# Mutating a minibinder against PaaD

The target is PaaD, a phenylacetic acid degradation protein from Cytophagales; the sequence used here may be just one domain of it. The site is a surface of β-strands and their neighboring loops, offering a mix of hydrophobic, polar and charged side chains.

Target sequence: MNTDNNPYASLLGIEVVEVSAGMARVKTRVAPQHTNHLGYTHGGFLYSVADYAFELASNSHGIDAVGLTTSMEFHRPSTVGTALEAVAREIHLGKNIATYHIEVMAENKRIASFTGTVYRKS

Starting binder, 89 residues: QEAFDFFDREALAAFLANQDRYLKQLAEANEVFEEVLDEVNGDEPFTDDMVEIYRKFRRIIDRAVLKGEPVDLEKLREFLIKEFRKANQ

In silico complex, binder last:
Amino acid sequence: MNTDNNPYASLLGIEVVEVSAGMARVKTRVAPQHTNHLGYTHGGFLYSVADYAFELASNSHGIDAVGLTTSMEFHRPSTVGTALEAVAREIHLGKNIATYHIEVMAENKRIASFTGTVYRKS
Amino acid sequence: QEAFDFFDREALAAFLANQDRYLKQLAEANEVFEEVLDEVNGDEPFTDDMVEIYRKFRRIIDRAVLKGEPVDLEKLREFLIKEFRKANQ
């Protein structure tokens, strides 16, 4: 497992489960430092979990990819102790741009959705 | 917490029903973006102007989807041809 390509993900405790062409799976567990003032998982942490899966999947083809735009929808709250998994899938792969969709899940519950588009630096 | 879950479930169901359609439309539109870029720009480098063109392109798609309107790929193609040619001046 490759863990040192994103120091921010390492700082946050996000682990790589699997990377293959156009796909990535990461996992983490919500810790107290990941929560907002209400005790729920911070939106910024959820973004970072999805963003790491996005980075891994978009860079999985041997071409450096740089983020152009991202969007995220928050569906359910979560709290300390929740095991989170984010899976990125490739919805479009072009010469210059590619788009990925990431679901952040707690078991069978959808926590958040993320869509991101990269520019591919060929 | 309970009220949040109730609203989220109805909103989530509606969102998910539209999400798959959105992703399919976005993939189709992105292919048009690549086709036009190749036709007008060939192998020229991707510039900051082209990033801004993509952002305008995305707003057109997202607006159509938010209004429940189909994404008009031919109008998107015409828009892109005009914008890429202007950027190459």

Binder helix 2 runs across the site from target H75 to the loop around target K95 and N96, while helix 3 lies against target L68, I97 and T117. All structures and changes in binding described here are computed predictions, not measurements.

Each trial mutates the reference, meaning the best design so far, and is compared with it. Mutations are always in the binder.

## Trial 1: L26V

Q: Binder L26, in helix 2, only grazes target T99 and T115. What happens when it is shortened to valine?

A: Predicted binding is about the same, so the starting design remains the reference. Valine settles against target T99, suggesting that either hydrophobic side chain can fill this space.

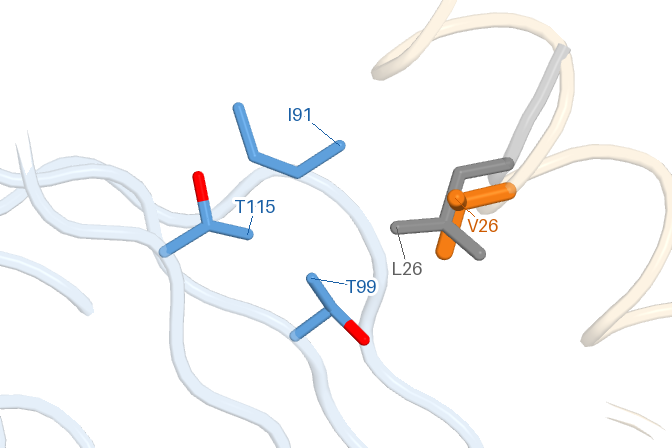
L26V near target I91, T99 and T115, with the old side chain gray, the new one orange and target residues blue. Here and below, any dashes link polar atoms that lie close in one sampled model; the text goes by what most predictions agree on, which may be fewer bonds.

## Trial 2: N30V/Y54S

Q: Binder N30, in helix 2, lies against target H92 and I97 and hydrogen-bonds to T99. Binder Y54, in helix 3, covers target I97 and T117. What do valine and serine do in their places?

A: The pair is predicted to diminish binding sharply and is dropped. The binder can no longer be placed with confidence, so new contacts cannot be read. Valine cannot make the asparagine's hydrogen bond and serine lacks the ring, but the blame cannot be divided between them.

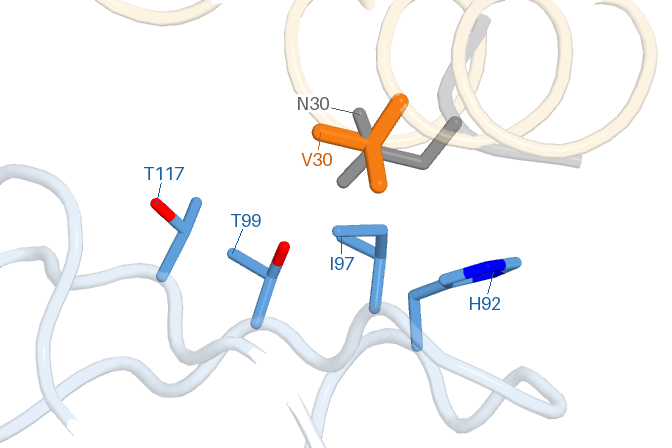
N30V with target H92, I97, T99 and T117.

## Trial 3: E2D

Q: Binder E2, in helix 1, has no lasting contact with the target. Does a shorter acid matter here?

A: E2D is predicted to boost binding and joins the reference. The aspartate only brushes target H42, but nearby binder residues find partners: F4 meets target H75, D5 meets target Y40 and F7 meets target R76. The benefit may come from repositioning the binder's N-terminal segment.

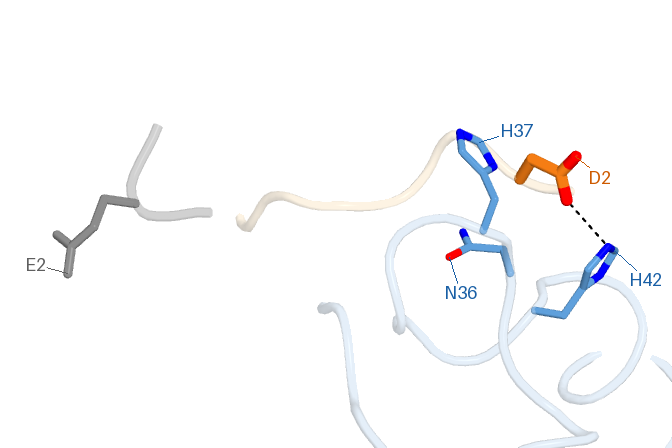
E2D near target N36, H37 and H42, with the old binder laid onto the new pose.

## Trial 4: N30Y

Q: Binder N30 sits against target H92 and I97, hydrogen-bonded to T99. How does a tyrosine fare there?

A: It is expected to hurt badly and is not kept. The ring touches target H92, I97, T99 and T117, and hydrogen-bonds to T117 in place of T99. Binder Q19 and Y54 gain hydrogen bonds, but binder F4, D5 and F7 lose their contacts. Losing the T99 bond probably matters, and the bulky ring may also shift the binder.

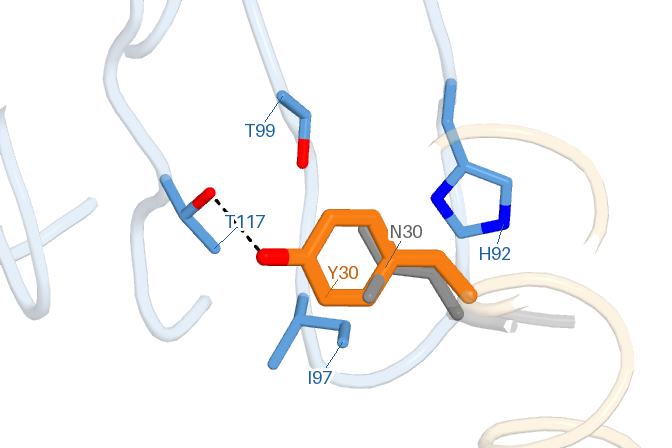
N30Y with target H92, I97, T99 and T117.

## Trial 5: N30T

Q: Threonine is small and polar. Can it stand in for binder N30 against target H92, I97 and T99?

A: N30T is predicted to diminish binding, so asparagine stays. Threonine keeps the contacts with target H92 and I97 but makes no hydrogen bond to T99, and binder F4 leaves target H75. With tyrosine also missing that bond, the amide's reach to T99 looks important.

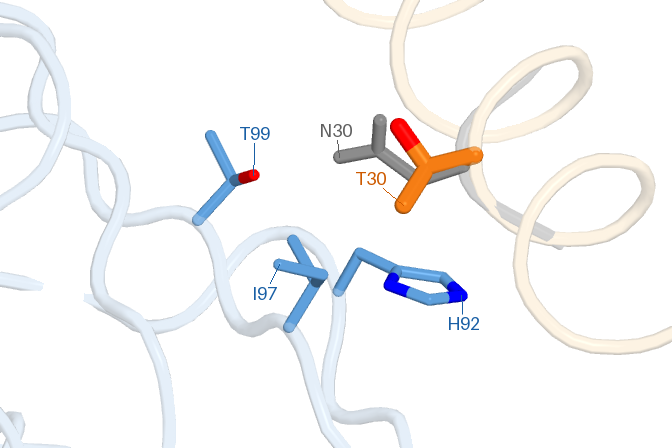
N30T with target H92, I97 and T99.

## Trial 6: E31D

Q: In the reference, binder E31 in helix 2 makes only glancing contact with target H92. What does aspartate change?

A: Little change in binding is expected, and the reference stands. The aspartate hydrogen-bonds to target H92, while binder D2 gains a backbone hydrogen bond with target G43 and binder A3 meets target N36. These added contacts bring no clear predicted benefit.

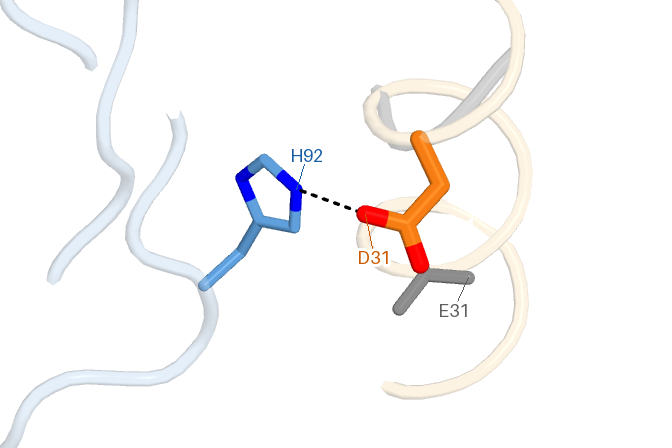
E31D beside target H92.

## Trial 7: Q19E/E31Q

Q: In helix 2, binder Q19 rests on target H101 and hydrogen-bonds to it, while binder E31 skims target H92. What if amide and acid trade places?

A: The swap is predicted to boost binding, and both mutations enter the reference. Binder E19 keeps the H101 interactions and adds a salt bridge to target R110, although it sits near the like charge of target E103. Binder Q31 hydrogen-bonds to target H92, and binder L16 loosens from target R110. The salt bridge is a plausible source of the gain, but neither mutation is tested alone.

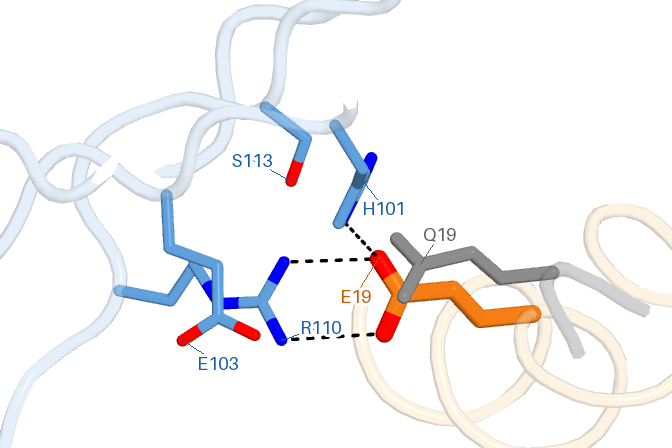
Q19E with target H101, E103, R110 and S113.

## Trial 8: F6W

Q: Binder F6, in helix 1, lightly touches target H75 and P77. What does a larger ring do?

A: Predicted binding hardly moves, and F6 is retained. Tryptophan only grazes target P77, so its extra surface seems to go unused.

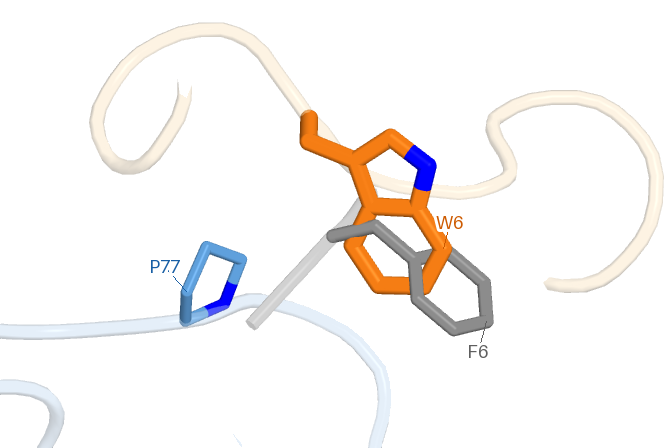
F6W near target P77.

## Trial 9: L12A/F46V

Q: Binder L12, in helix 2, leans on target H75, and binder F46, in a loop, lies against target N96 and Y119. What follows from shrinking both?

A: The pair is expected neither to help nor to hurt and is set aside. Alanine still touches target H75, whereas valine scarcely reaches N96 and Y119. Binder F7 gains contact with target F74, H75 and P77, and binder D5 leaves target Y40. Gains and losses may cancel, or neither large side chain may be essential.

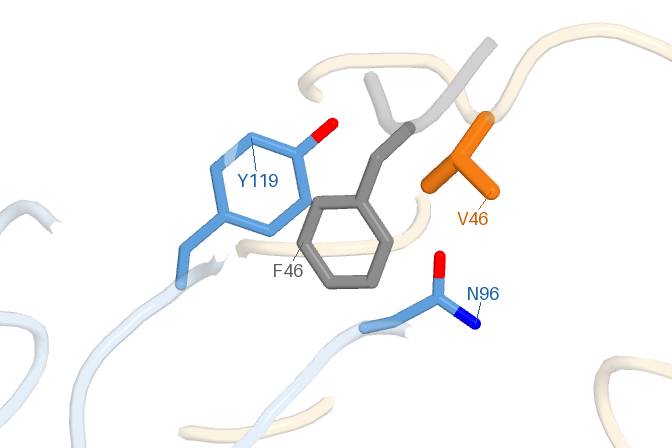
F46V near target N96 and Y119.

## Trial 10: Q1W/L12W

Q: Binder Q1, at the N-terminus, has no steady partner in the reference, and binder L12 contacts target H75. What happens with tryptophan at both?

A: Together they are expected to hurt, so neither is kept. Binder W1 reaches target P77, and binder W12 spans target H75 and R110. However, binder D5, F7 and F15 lose contact with target Y40, R76 and S113, respectively. One or both rings may disturb the fit of their neighbors.

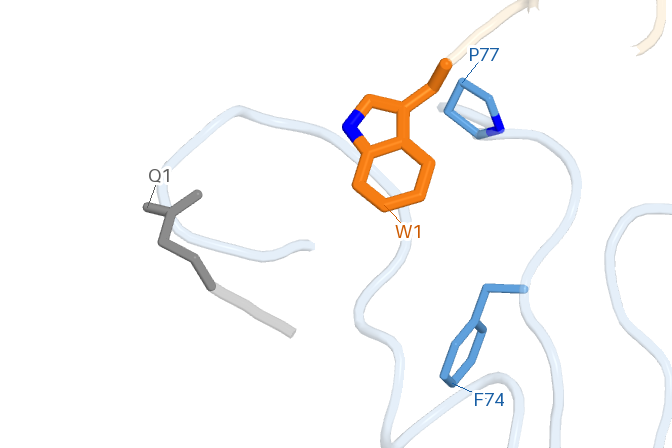
Q1W near target F74 and P77, with the old binder laid onto the new pose.

## Trial 11: F7Q/F15L/Y54S

Q: Binder F7, in a loop, touches target R76, and binder F15, in helix 2, covers target E73, H75 and S113. Binder Y54 lies on target L68, I97 and T117, hydrogen-bonding to T117. What is the effect of replacing all these rings?

A: The combination is predicted to diminish binding greatly and is discarded. Glutamine finds no stable partner, leucine keeps only target H75, and serine just brushes target L68. Binder F4 and D5 also lose contacts. Lost aromatic packing is the likely cause. Y54S appears in both this trial and trial 2, which makes it a suspect, though it is never isolated.

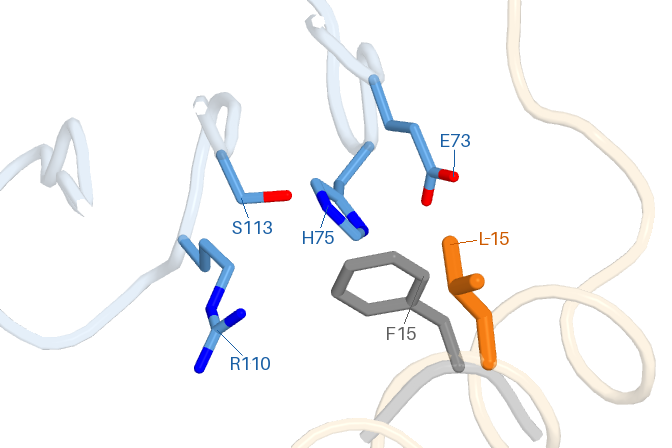
F15L with target E73, H75, R110 and S113.

## Trial 12: F4D/F15Y/F46M

Q: Binder F4, in helix 1, lies along target F74 through P77. Binder F15 covers target E73, H75 and S113, and binder F46 meets target N96 and Y119. How do aspartate, tyrosine and methionine compare?

A: The set is expected to help and becomes the new reference. Aspartate gives up the ring's contacts and only grazes target K109, while tyrosine keeps the partners of F15. Methionine stays against target N96 and Y119 and adds a backbone hydrogen bond to Y119. Binder G42 gains a backbone hydrogen bond to target K95, though binder D5 leaves target Y40. A better-seated binder loop could explain the gain, but no single mutation can be credited.

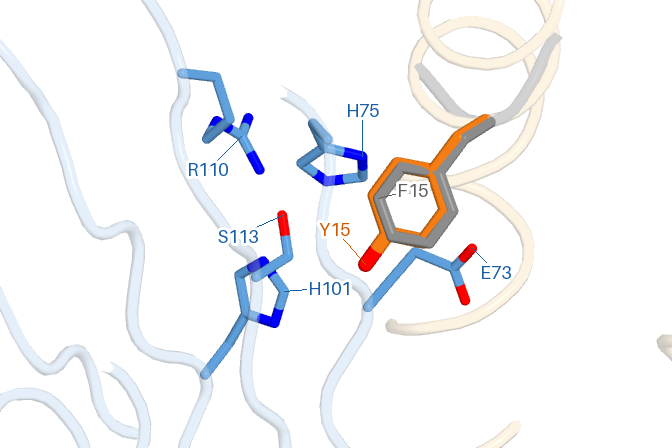
F15Y with target E73, H75, H101, R110 and S113.

## Trial 13: F6W/L12Y

Q: Binder F6 now rests on target Y40, and binder L12 on target H75. What do bulkier side chains bring?

A: Binding is predicted to stay much the same, as does the reference. Tyrosine adds contact with target R110, but tryptophan only skims target Y40 and P77, and binder Y54 loses its hydrogen bond to target T117. The changes may offset one another.

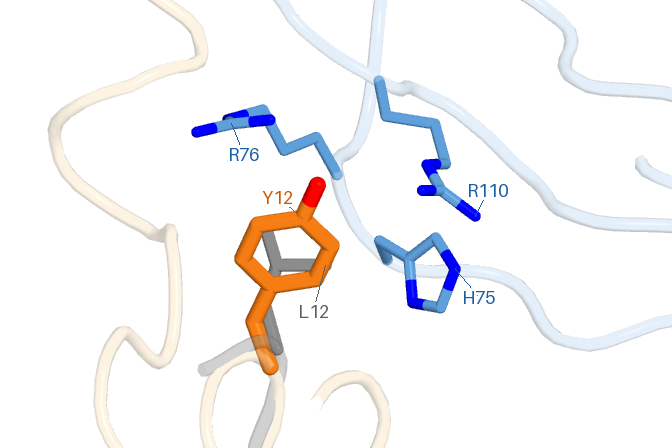
L12Y with target H75, R76 and R110.

## Trial 14: K82A

Q: Binder K82, in helix 4, has no regular contact with the target. Does removing its charge matter?

A: No real effect on binding is predicted, and lysine stays. Alanine makes no steady contact either, as expected away from the interface.

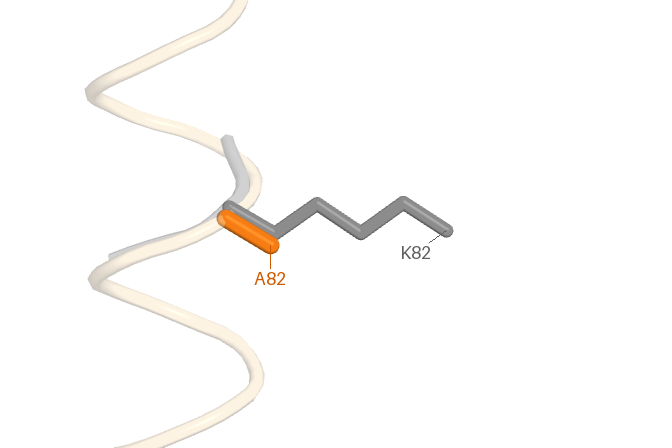
K82A, with no target residue close enough to be drawn.

## Trial 15: L12Y/D20E/R63D

Q: Binder L12 touches target H75, while binder D20 in helix 2 and R63 in helix 3 have no consistent target partners. What comes of a ring, a longer acid and a charge reversal?

A: Expected binding is about level, and none is carried forward. Tyrosine again spans target H75 and R110, and neither acid engages the target. Binder L26 and V51 slip from target I91 and L68, and binder M46 loses its backbone hydrogen bond. Once more, reaching R110 from position 12 shows no net advantage.

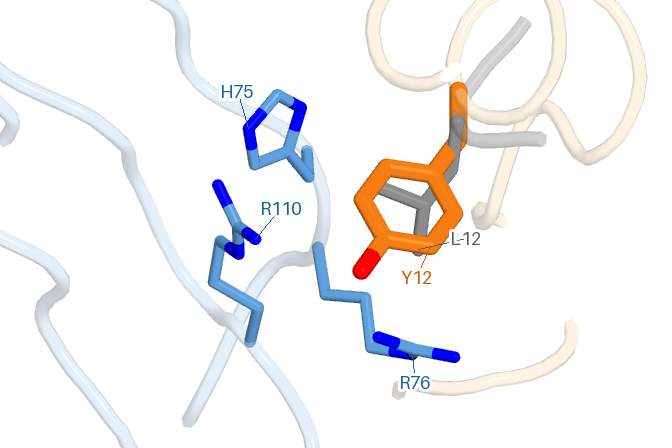
L12Y with target H75, R76 and R110.

## Trial 16: L16A

Q: Binder L16, in helix 2, makes only faint contact with target R110. What happens when it is trimmed to alanine?

A: L16A is expected to hurt, so leucine is retained. Alanine grazes R110 too, so direct contact does not explain the result. Binder E19 gains a hydrogen bond to target S113, but binder L12, Y15 and L26 lose contact with target H75, S113 and I91, respectively. Leucine may help hold helix 2 in position.

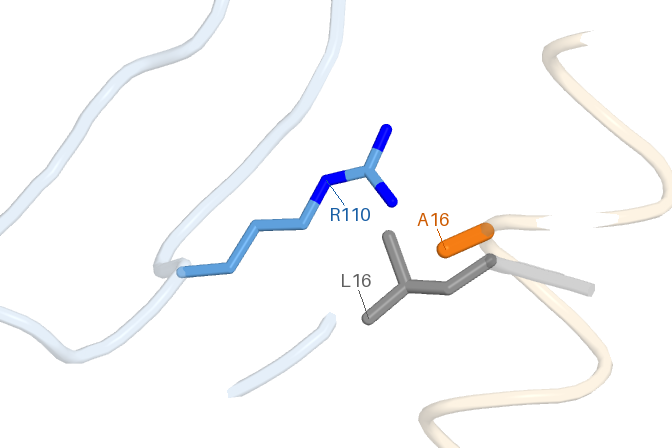
L16A near target R110.

## The best design

The best design comes from trial 12 and carries E2D/F4D/F15Y/Q19E/E31Q/F46M. Its interface is modelled with confidence, and it is predicted to bind far better than the starting design.

Final binder: QDADDFFDREALAAYLANEDRYLKQLAEANQVFEEVLDEVNGDEPMTDDMVEIYRKFRRIIDRAVLKGEPVDLEKLREFLIKEFRKANQ

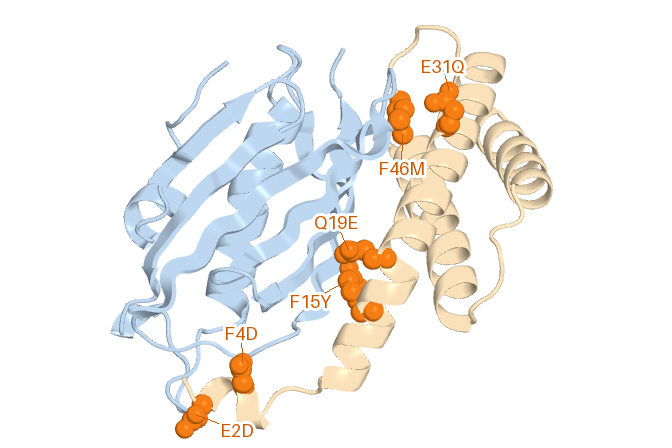
The final complex, with the target pale blue, the binder pale orange and side chains that differ from the start as orange spheres.

## What PaaD wants from a binder

The predictions favor an interface carried by helix 2. Binder position 30 prefers asparagine, hydrogen-bonded to target T99. Glutamate at 19, paired with target H101 and R110, is favored together with glutamine at 31, facing target H92. Aromatic rings appear to suit position 15, over target E73 and H75, and position 54 in helix 3, over target I97 and T117. Leucine at 16 and aspartate at 2 seem to help indirectly, and methionine at 46 fits against target N96 and Y119.

Other binder contacts persist but are untested. L23 covers target I91 and H101, F33 covers target I97, and E34 hydrogen-bonds to the target backbone from K95 to I97. D43 forms a salt bridge with target K95, and R58 hydrogen-bonds to target T117.

The predictions argue against replacing binder N30, trimming L16 or stripping the rings from positions 7, 15 and 54 together. Extra bulk at positions 1, 6 and 12 brings no predicted gain in the variants tried, even when it adds contacts.